The binder covered a largely aromatic surface, built from helices and adjoining loops, on a DUF4365 domain-containing protein from Gammaproteobacteria. All structures and binding effects described here were computed by a predictive model, and none was measured in the laboratory.

Target sequence: MKPQFSEFTYGYTVVEELTRNYRFTAVPTFPTLIEEGRDGGGYDVQVEIQGLPFFLQFKRSDYLGRSNAKYHHVFGSSYYRFNLHALRHSKQHNLLIHLERCGNPVFYVAPKFHTNVELHNNYFSRSVARNSIWVAPTEIGNLPDDDEHSICFNQSESQVYFCSEPKPVEHRMSFKTDALERYVSIFKERNGYRQFHKDNWEELYDQMLYVFQKHDSLGFGKLSRYLDEDENVITKTAKLSRLAFGADMVVYES

Starting minibinder, 65 residues in three helices: MTEPLRRVYRAIMDYAESIIVQGIDEEELRELLEAAEEALRFFNFSEEDIREILRMIEEEFERHR

In silico complex, binder last:
């Protein structure tokens, strides 16, 4: 069963919760509607945006509720599914893997619900983010071919599979109490201060351009005419994230 | 147009720039307009504000056709 809401609406609800409940700052590409009165937005917040940028690609989740669903025998119950873009159409999965391997938190984020009623209830109870699955591209790994692939999972996240040839995804991110803070702490230890704290936004921007050009040089050529090199570096980094990586950038405040 | 409304328009157009960069597909444009309307209703924008934003999006796409 297809979801009743768009990625745009879902993603906006996640970002709003992250900024209100989880110590994130939204960047100009995806401002929260409630923060609309702030002057200067992303341009004046260079000093206020000190922390770890996260790169989130929002997905919608199909619901498979019938006993004859393709993987019902694997899950023993209903399950959810989100699709990865086929490599013949998009290099984004490869871009996201490389961006993560450069020392950046990167996640596919998908709801564990599919109806408008569920979205509405989760939004008003401030539970959209914790009722979503967060899957790092490196947990999925390289795709085996250029066809479409999907991730299948149950409500409890006890079973998460790469469904083309079902193999387990070792899933580590969860929005339980303190789980985000523990993730950030481990990430800081693994990557060190200079790699973790992106004090030089220009270095991050250049890294992302390098990754983009390496994996999609044709797309890089097309995109370059839409980048304004005189733009504020935080703004152009967020724009590059959206246009090339299909990801929304949010910054976790340390 | 108010500054809050301008920010919402800008956020939608930042999303929509990928459609412009990839070449305008009329089905993708229609889906964008539907998603934008859906989001604006979810966040309780007035019918007048919704119509204004959708009109501005369509005008911007006309400039790029």
């Amino acid at each position: 069963m297809k979801p009743q809401f768009s990625e745009f609406t879902y993603g906006y609800t996640v970002v709003e919760e992250l900024t209100r409940n989880y110590r994130f700052t939204a960047v100009p590409t995806f401002p929260t509607l409630i923060e609309e009165g702030r002057d200067g937005g992303g341009y004046d917040v260079q000093v206020e945006i000190q922390g770890l940028p996260f790169f989130l690609q929002f997905k919608r989740s199909d619901y498979l509720g019938r006993s004859n669903a393709k993987y019902h025998h694997v899950f023993g119950s209903s399950y959810y599914r989100f699709n990865l873009h086929a490599l013949r159409h998009s290099k984004q999965h490869n871009l996201l893997i490389h961006l993560e391997r450069c020392g950046n938190p990167v996640f596919y984020v998908a709801p564990k619900f599919h109806t408008n009623v569920e979205l509405h209830n989760n939004y008003f109870s401030r539970s959209v983010a914790r009722n979503s699955i967060w899957v790092a591209p490196t947990e999925i790994g390289n795709l085996p071919d250029d066809d479409e692939h999907s991730i299948c999972f149950n409500q409890s996240e006890s079973q998460v599979y790469f469904c083309s040839e079902p193999k387990p995804v070792e899933h580590r991110m969860s929005f339980k109490t303190d789980a985000l803070e523990r993730y950030v702490s481990i990430f800081k230890e693994r990557n060190g201060y200079r790699q973790f704290h992106k004090d030089n936004w220009e270095e991050l921007y250049d890294q992302m351009l390098y990754v983009f050009q390496k994996h999609d040089s044709l797309g890089f050529g097309k995109l370059s005419r839409y980048l304004d090199e005189d733009e504020n570096v935080i703004t152009k980094t967020a724009k590059l994230s959206r246009l090339a990586f299909g990801a929304d950038m949010v910054v976790y405040e340390s | 147009m108010t500054e809050p409304l301008r920010r919402v328009y800008r956020a939608i157009m930042d999303y929509a720039e990928s459609i412009i960069v990839q070449g305008i597909d009329e089905e993708e444009l229609r889906e964008l307009l539907e998603a934008a309307e859906e989001a604006l209703r979810f966040f309780n924008f007035s019918e007048e504000d919704i119509r204004e934003i959708l009109r501005m999006i369509e005008e911007e796409f006309e400039r790029h056709r």

Initially, the binder's first helix touched target residues including Phe8, Pro31 and Tyr226, while its second lay against target Thr9, Tyr12 and Tyr123. Each round applied two swaps to the working design, the best variant up to that point.

## Round 1: E38K and A39Q

When E38K and A39Q were introduced, predicted binding became far looser, and neither was kept. In the binder's second helix, Glu38 had hydrogen-bonded to target Thr9 and the Ser6 backbone, while Ala39 rested on target Phe8 and Thr9. The variant could not be placed reliably. Lysine's inability to accept hydrogen bonds or the bulk of glutamine may have been responsible.

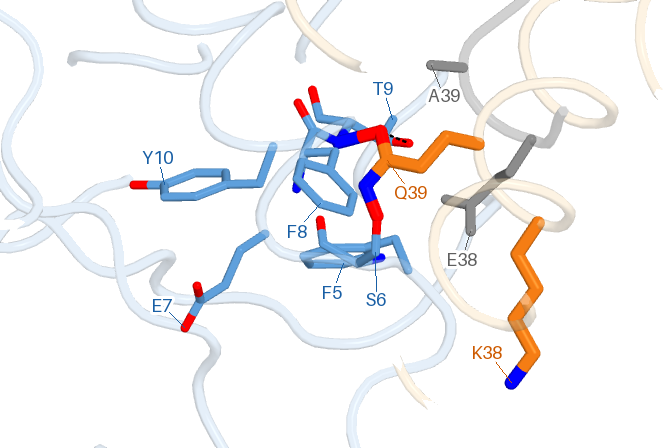
E38K and A39Q near target Ser6, Phe8 and Thr9, with old side chains gray, new ones orange and target residues blue. Here and below, any dashes link polar atoms that lie close in one sampled model; the text follows the consensus of the predictions, so the two can differ.

## Round 2: I20L and F43H

Set against the working design, the I20L/F43H variant was inferior in predicted binding and was dropped. Binder Ile20, in the first helix, had touched target Tyr226, and binder Phe43, in the second, had met target Tyr12, Leu33 and Tyr123. Polar histidine might suit that hydrophobic patch poorly, but no dependable complex emerged, and I20L could also have contributed.

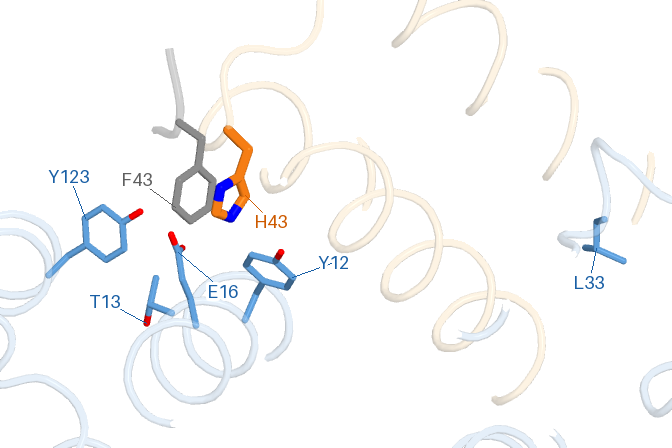
F43H beside target Tyr12, Leu33 and Tyr123.

## Round 3: R7Y and F42L

Modeling suggested that R7Y with F42L loosened binding, so the starting design stood. Binder Arg7 had lain against target Glu36, and binder Phe42 had nestled among target Thr9, Thr13, Leu119, His120 and Tyr123. Leucine may fill that space less fully than a ring, although the variant's placement was uncertain and neither swap was tested alone.

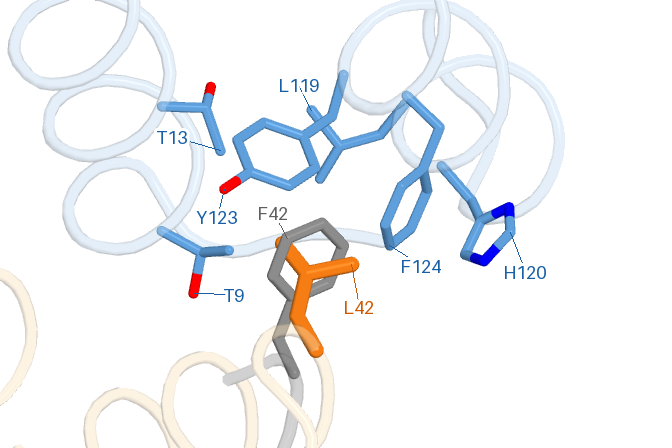
F42L among target Thr9, Leu119, His120 and Tyr123.

## Round 4: Y15I and F43M

For Y15I with F43M, predicted binding was higher, and the variant became the working design. Binder Ile15 kept the tyrosine's contacts with target Phe8 and Arg242. The flexible binder Met43 stayed on target Tyr12 and Leu33 but exchanged Tyr123 for Pro31. The binder also shifted, bringing its Val8 to target Pro31, its Glu17 to target Tyr226, and its Ser18 into a hydrogen bond with the target Leu243 backbone. The gain may have reflected this repositioning as much as either side chain.

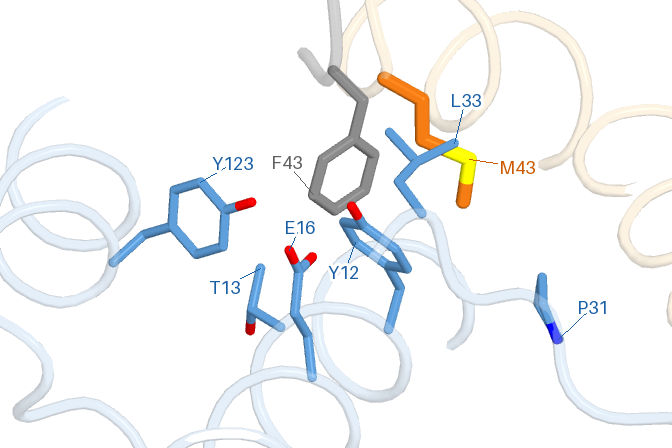
F43M with target Tyr12, Pro31, Leu33 and Tyr123.

## Round 5: D14F and E17A

Under D14F and E17A, computed affinity moved sharply downward, and both were discarded. These first-helix acids had each formed a salt bridge with target Lys239, and binder Asp14 had also paired with target Arg242. Removing both charges beside a basic patch plausibly caused the loss, though there was no trustworthy structure to confirm it.

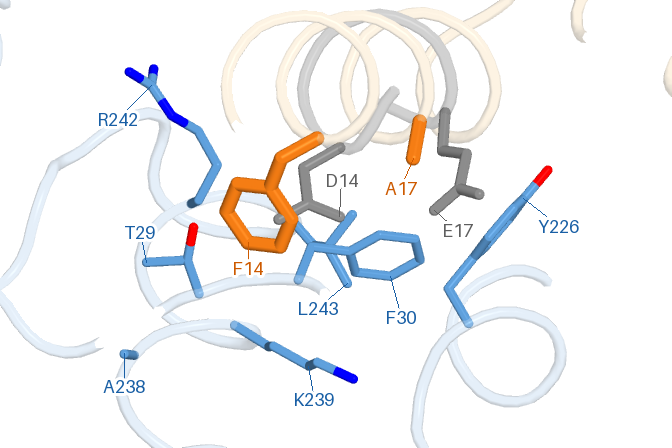
D14F and E17A near target Tyr226, Lys239 and Arg242.

## Round 6: I15Y and E17L

The outcome of I15Y with E17L was a large predicted gain in binding, and both were carried forward. The restored binder Tyr15 lay on target Phe8. Binder Leu17 gave up glutamate's contacts with target Tyr226 and Lys239 and settled against hydrophobic target Phe30 and Leu243. The binder shifted again: its Val8 and Ala11 left target Pro31 for Tyr12, and its Met13 reached target Phe30. Burying leucine may have outweighed the lost salt bridges, including that from binder Asp14 to target Arg242, but its share was not isolated.

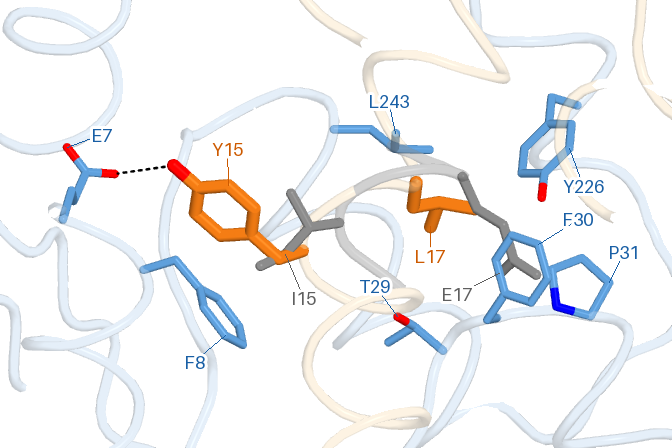
I15Y and E17L near target Phe8, Phe30 and Leu243, with the old binder superimposed on the new pose.

## Round 7: A11W and E38S

Introducing A11W and E38S gave much looser predicted binding, and the pair was rejected. Binder Ala11 had fitted against target Phe8 and Tyr12, whereas tryptophan reached further, to target Gly11, Val15, Phe58 and Asp248. The short binder Ser38 lost glutamate's hydrogen bonds to target Ser6 and Thr9. Those bonds may have been worth more than the added packing, or the large ring may have strained the fit.

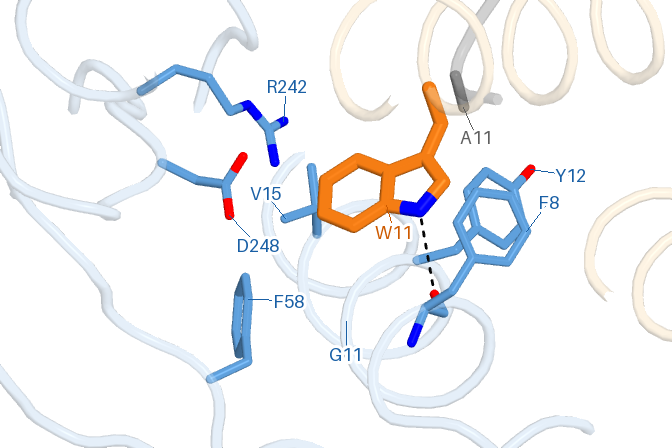
A11W among target Phe8, Tyr12, Val15 and Phe58.

## Round 8: D14H and M43W

Compared with the working design, the D14H/M43W variant was far inferior in modeled binding and was set aside. Binder Asp14 had hydrogen-bonded to the target loop at Thr29 and Phe30, and binder Met43 had touched target Tyr12 and Tyr123. Disrupted loop bonding and crowding by tryptophan were both possible causes, but the variant's position was too uncertain to tell.

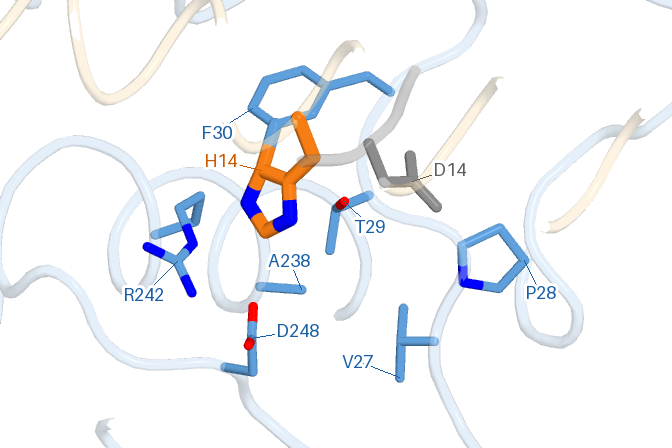
D14H beside target Pro28, Thr29, Phe30 and Arg242.

## Round 9: I12L and M43F

The modeled complex suggested that I12L with M43F tightened binding, and this became the working design. Binder Leu12, like isoleucine, touched target Phe8. Binder Phe43 kept methionine's contacts with target Tyr12 and Tyr123 and added Thr9 and Thr13. An accompanying shift cost some first-helix packing but formed salt bridges from binder Arg7 to target Glu16 and from binder Asp14 to target Arg242. The ring probably filled its site better in this arrangement, although the reverse swap had accompanied a gain in round 4, and I12L may have helped.

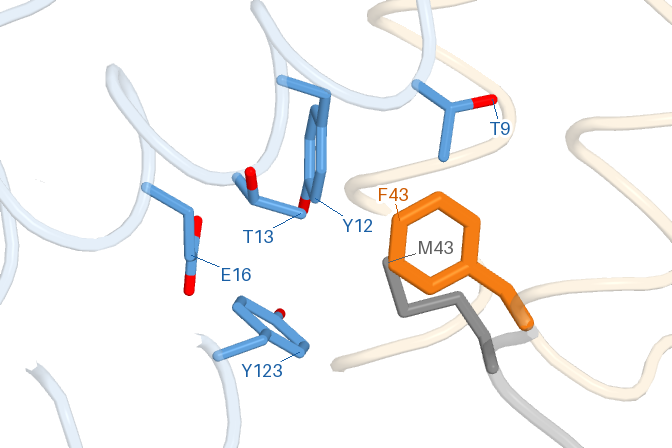
M43F among target Thr9, Tyr12, Thr13 and Tyr123.

## Round 10: S18T and A35I

For S18T with A35I, predicted binding held steady, and neither was adopted. Binder Thr18 touched target Leu243 in place of Phe30 and Arg242. In the second helix, binder Ile35 lay against target Ser6 and Phe8, where alanine had only grazed Ser6. The binder shifted and its Asp14 lost the salt bridge to target Arg242, so gains and losses may have cancelled.

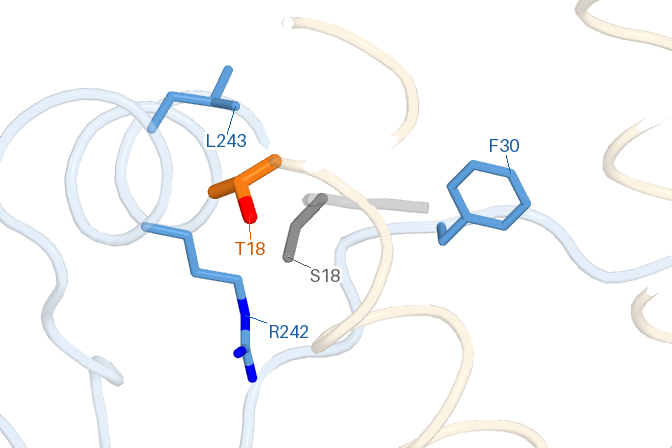
S18T near target Phe30, Arg242 and Leu243.

## Round 11: D14Y and S18Q

Under D14Y and S18Q, computed affinity hardly moved, and the working design remained. Binder Tyr14 lost aspartate's hydrogen bonds and salt bridge, leaning instead on target Thr29 and Lys239 as the binder shifted. The longer binder Gln18 hydrogen-bonded to both the backbone and side chain of target Arg242. These bonds may have supplied compensation that the earlier variants lacking binder Asp14 did not have.

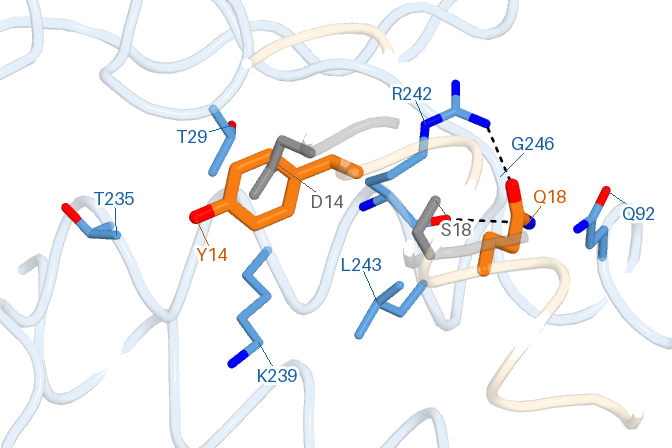
D14Y and S18Q near target Thr29, Lys239 and Arg242, with the old binder superimposed on the new pose.

## Round 12: Y9A and R10P

The result of Y9A with R10P was a predicted loss of binding, and both were dropped. Binder Tyr9 had only brushed target Ile34, but binder Arg10 had formed a salt bridge with target Asp39 and rested on target Tyr43. Neither replacement held a lasting contact. Proline, which also tends to disturb helices, seemed the likelier cause, though the swaps were not separated.

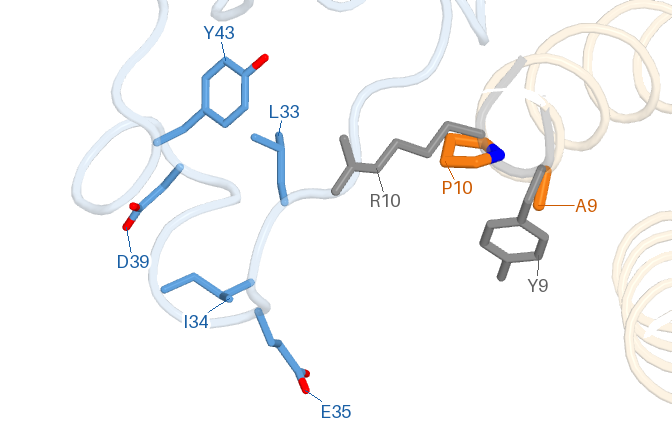
Y9A and R10P near target Ile34, Asp39 and Tyr43.

## Round 13: R6H and L17I

With R6H and L17I introduced, predicted binding stayed about the same, and neither was retained. Binder His6 lost arginine's salt bridge to target Asp39, while binder Ile17 preserved the contact with target Phe30. That salt bridge thus appeared dispensable, and either branched hydrophobic residue seemed adequate at binder position 17.

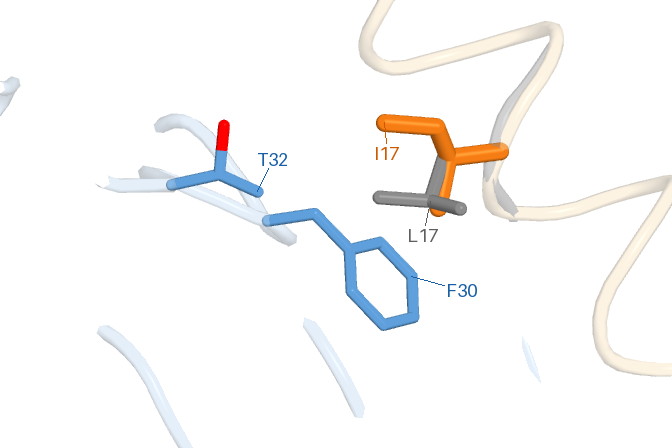
L17I beside target Phe30 and Thr32.

## Round 14: E38Q and R63L

The E38Q/R63L variant was practically indistinguishable from the working design in predicted binding and did not replace it. Binder Gln38 reproduced glutamate's hydrogen bonds to target Ser6 and Thr9, suggesting that reach and hydrogen bonding mattered more than charge. Binder position 63, in the third helix, made no persistent target contact with either side chain.

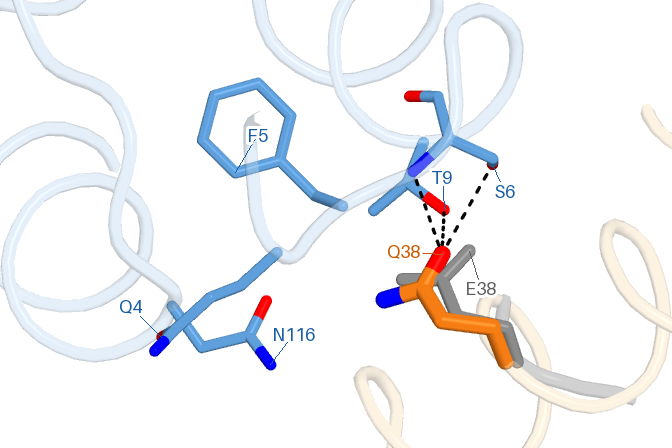
E38Q beside target Phe5, Ser6 and Thr9.

## Round 15: Y9N and A39R

The model indicated that Y9N with A39R greatly loosened binding, and the variant was discarded. Binder Asn9 lost tyrosine's marginal contact with target Ile34. Binder Arg39 kept alanine's contact with target Phe8, hydrogen-bonded to its backbone and reached target Tyr12. However, binder Ala11 left target Phe8, binder Phe43 left target Thr9, and binder Arg7 lost its salt bridge. A long, charged residue at binder position 39 probably disrupted the close fit, although an effect of Y9N could not be excluded.

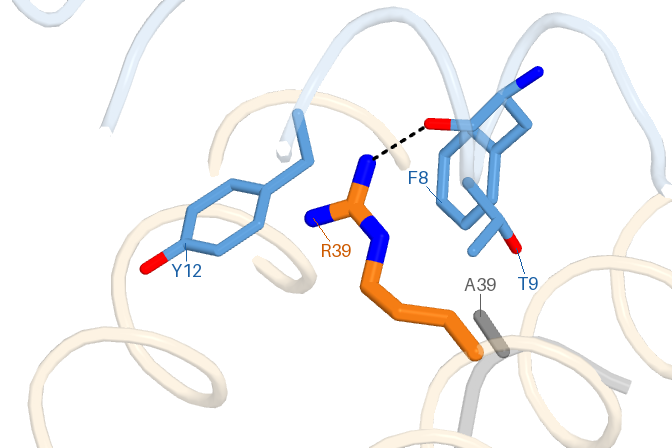
A39R against target Phe8, Thr9 and Tyr12.

## Final design and target preferences

The round 9 variant was the best overall, with far stronger predicted binding than the start. Because binder positions 15 and 43 had reverted, it differed only by I12L and E17L.

Final sequence: MTEPLRRVYRALMDYALSIIVQGIDEEELRELLEAAEEALRFFNFSEEDIREILRMIEEEFERHR

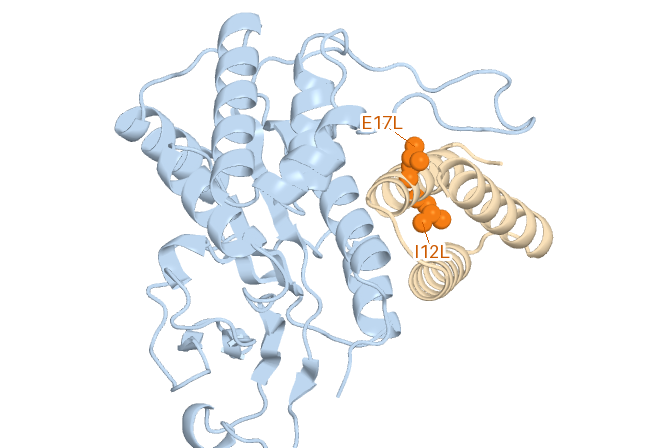
The final complex, with the target pale blue, the binder pale orange and the I12L and E17L side chains as orange spheres.

The predictions favored hydrophobic coverage of two target regions. Binder Leu12, Tyr15, Phe42 and Phe43 covered the helical face bearing target Phe8, Thr9, Tyr12 and Tyr123, with methionine also workable at binder position 43. Leucine or isoleucine at binder position 17 covered target Phe30. Polar support came from glutamate or glutamine at binder position 38, binder Arg10 opposite target Asp39, and binder Asp14 on the target Thr29 loop, though tyrosine was tolerated there alongside S18Q.

Since swaps came in pairs, the cautions remained inferences. The predictions favored keeping binder Ala11 and Ala39 small, even where larger residues added contacts, and avoiding proline at binder position 10, lysine or serine at 38, leucine at 42, and histidine or tryptophan at 43.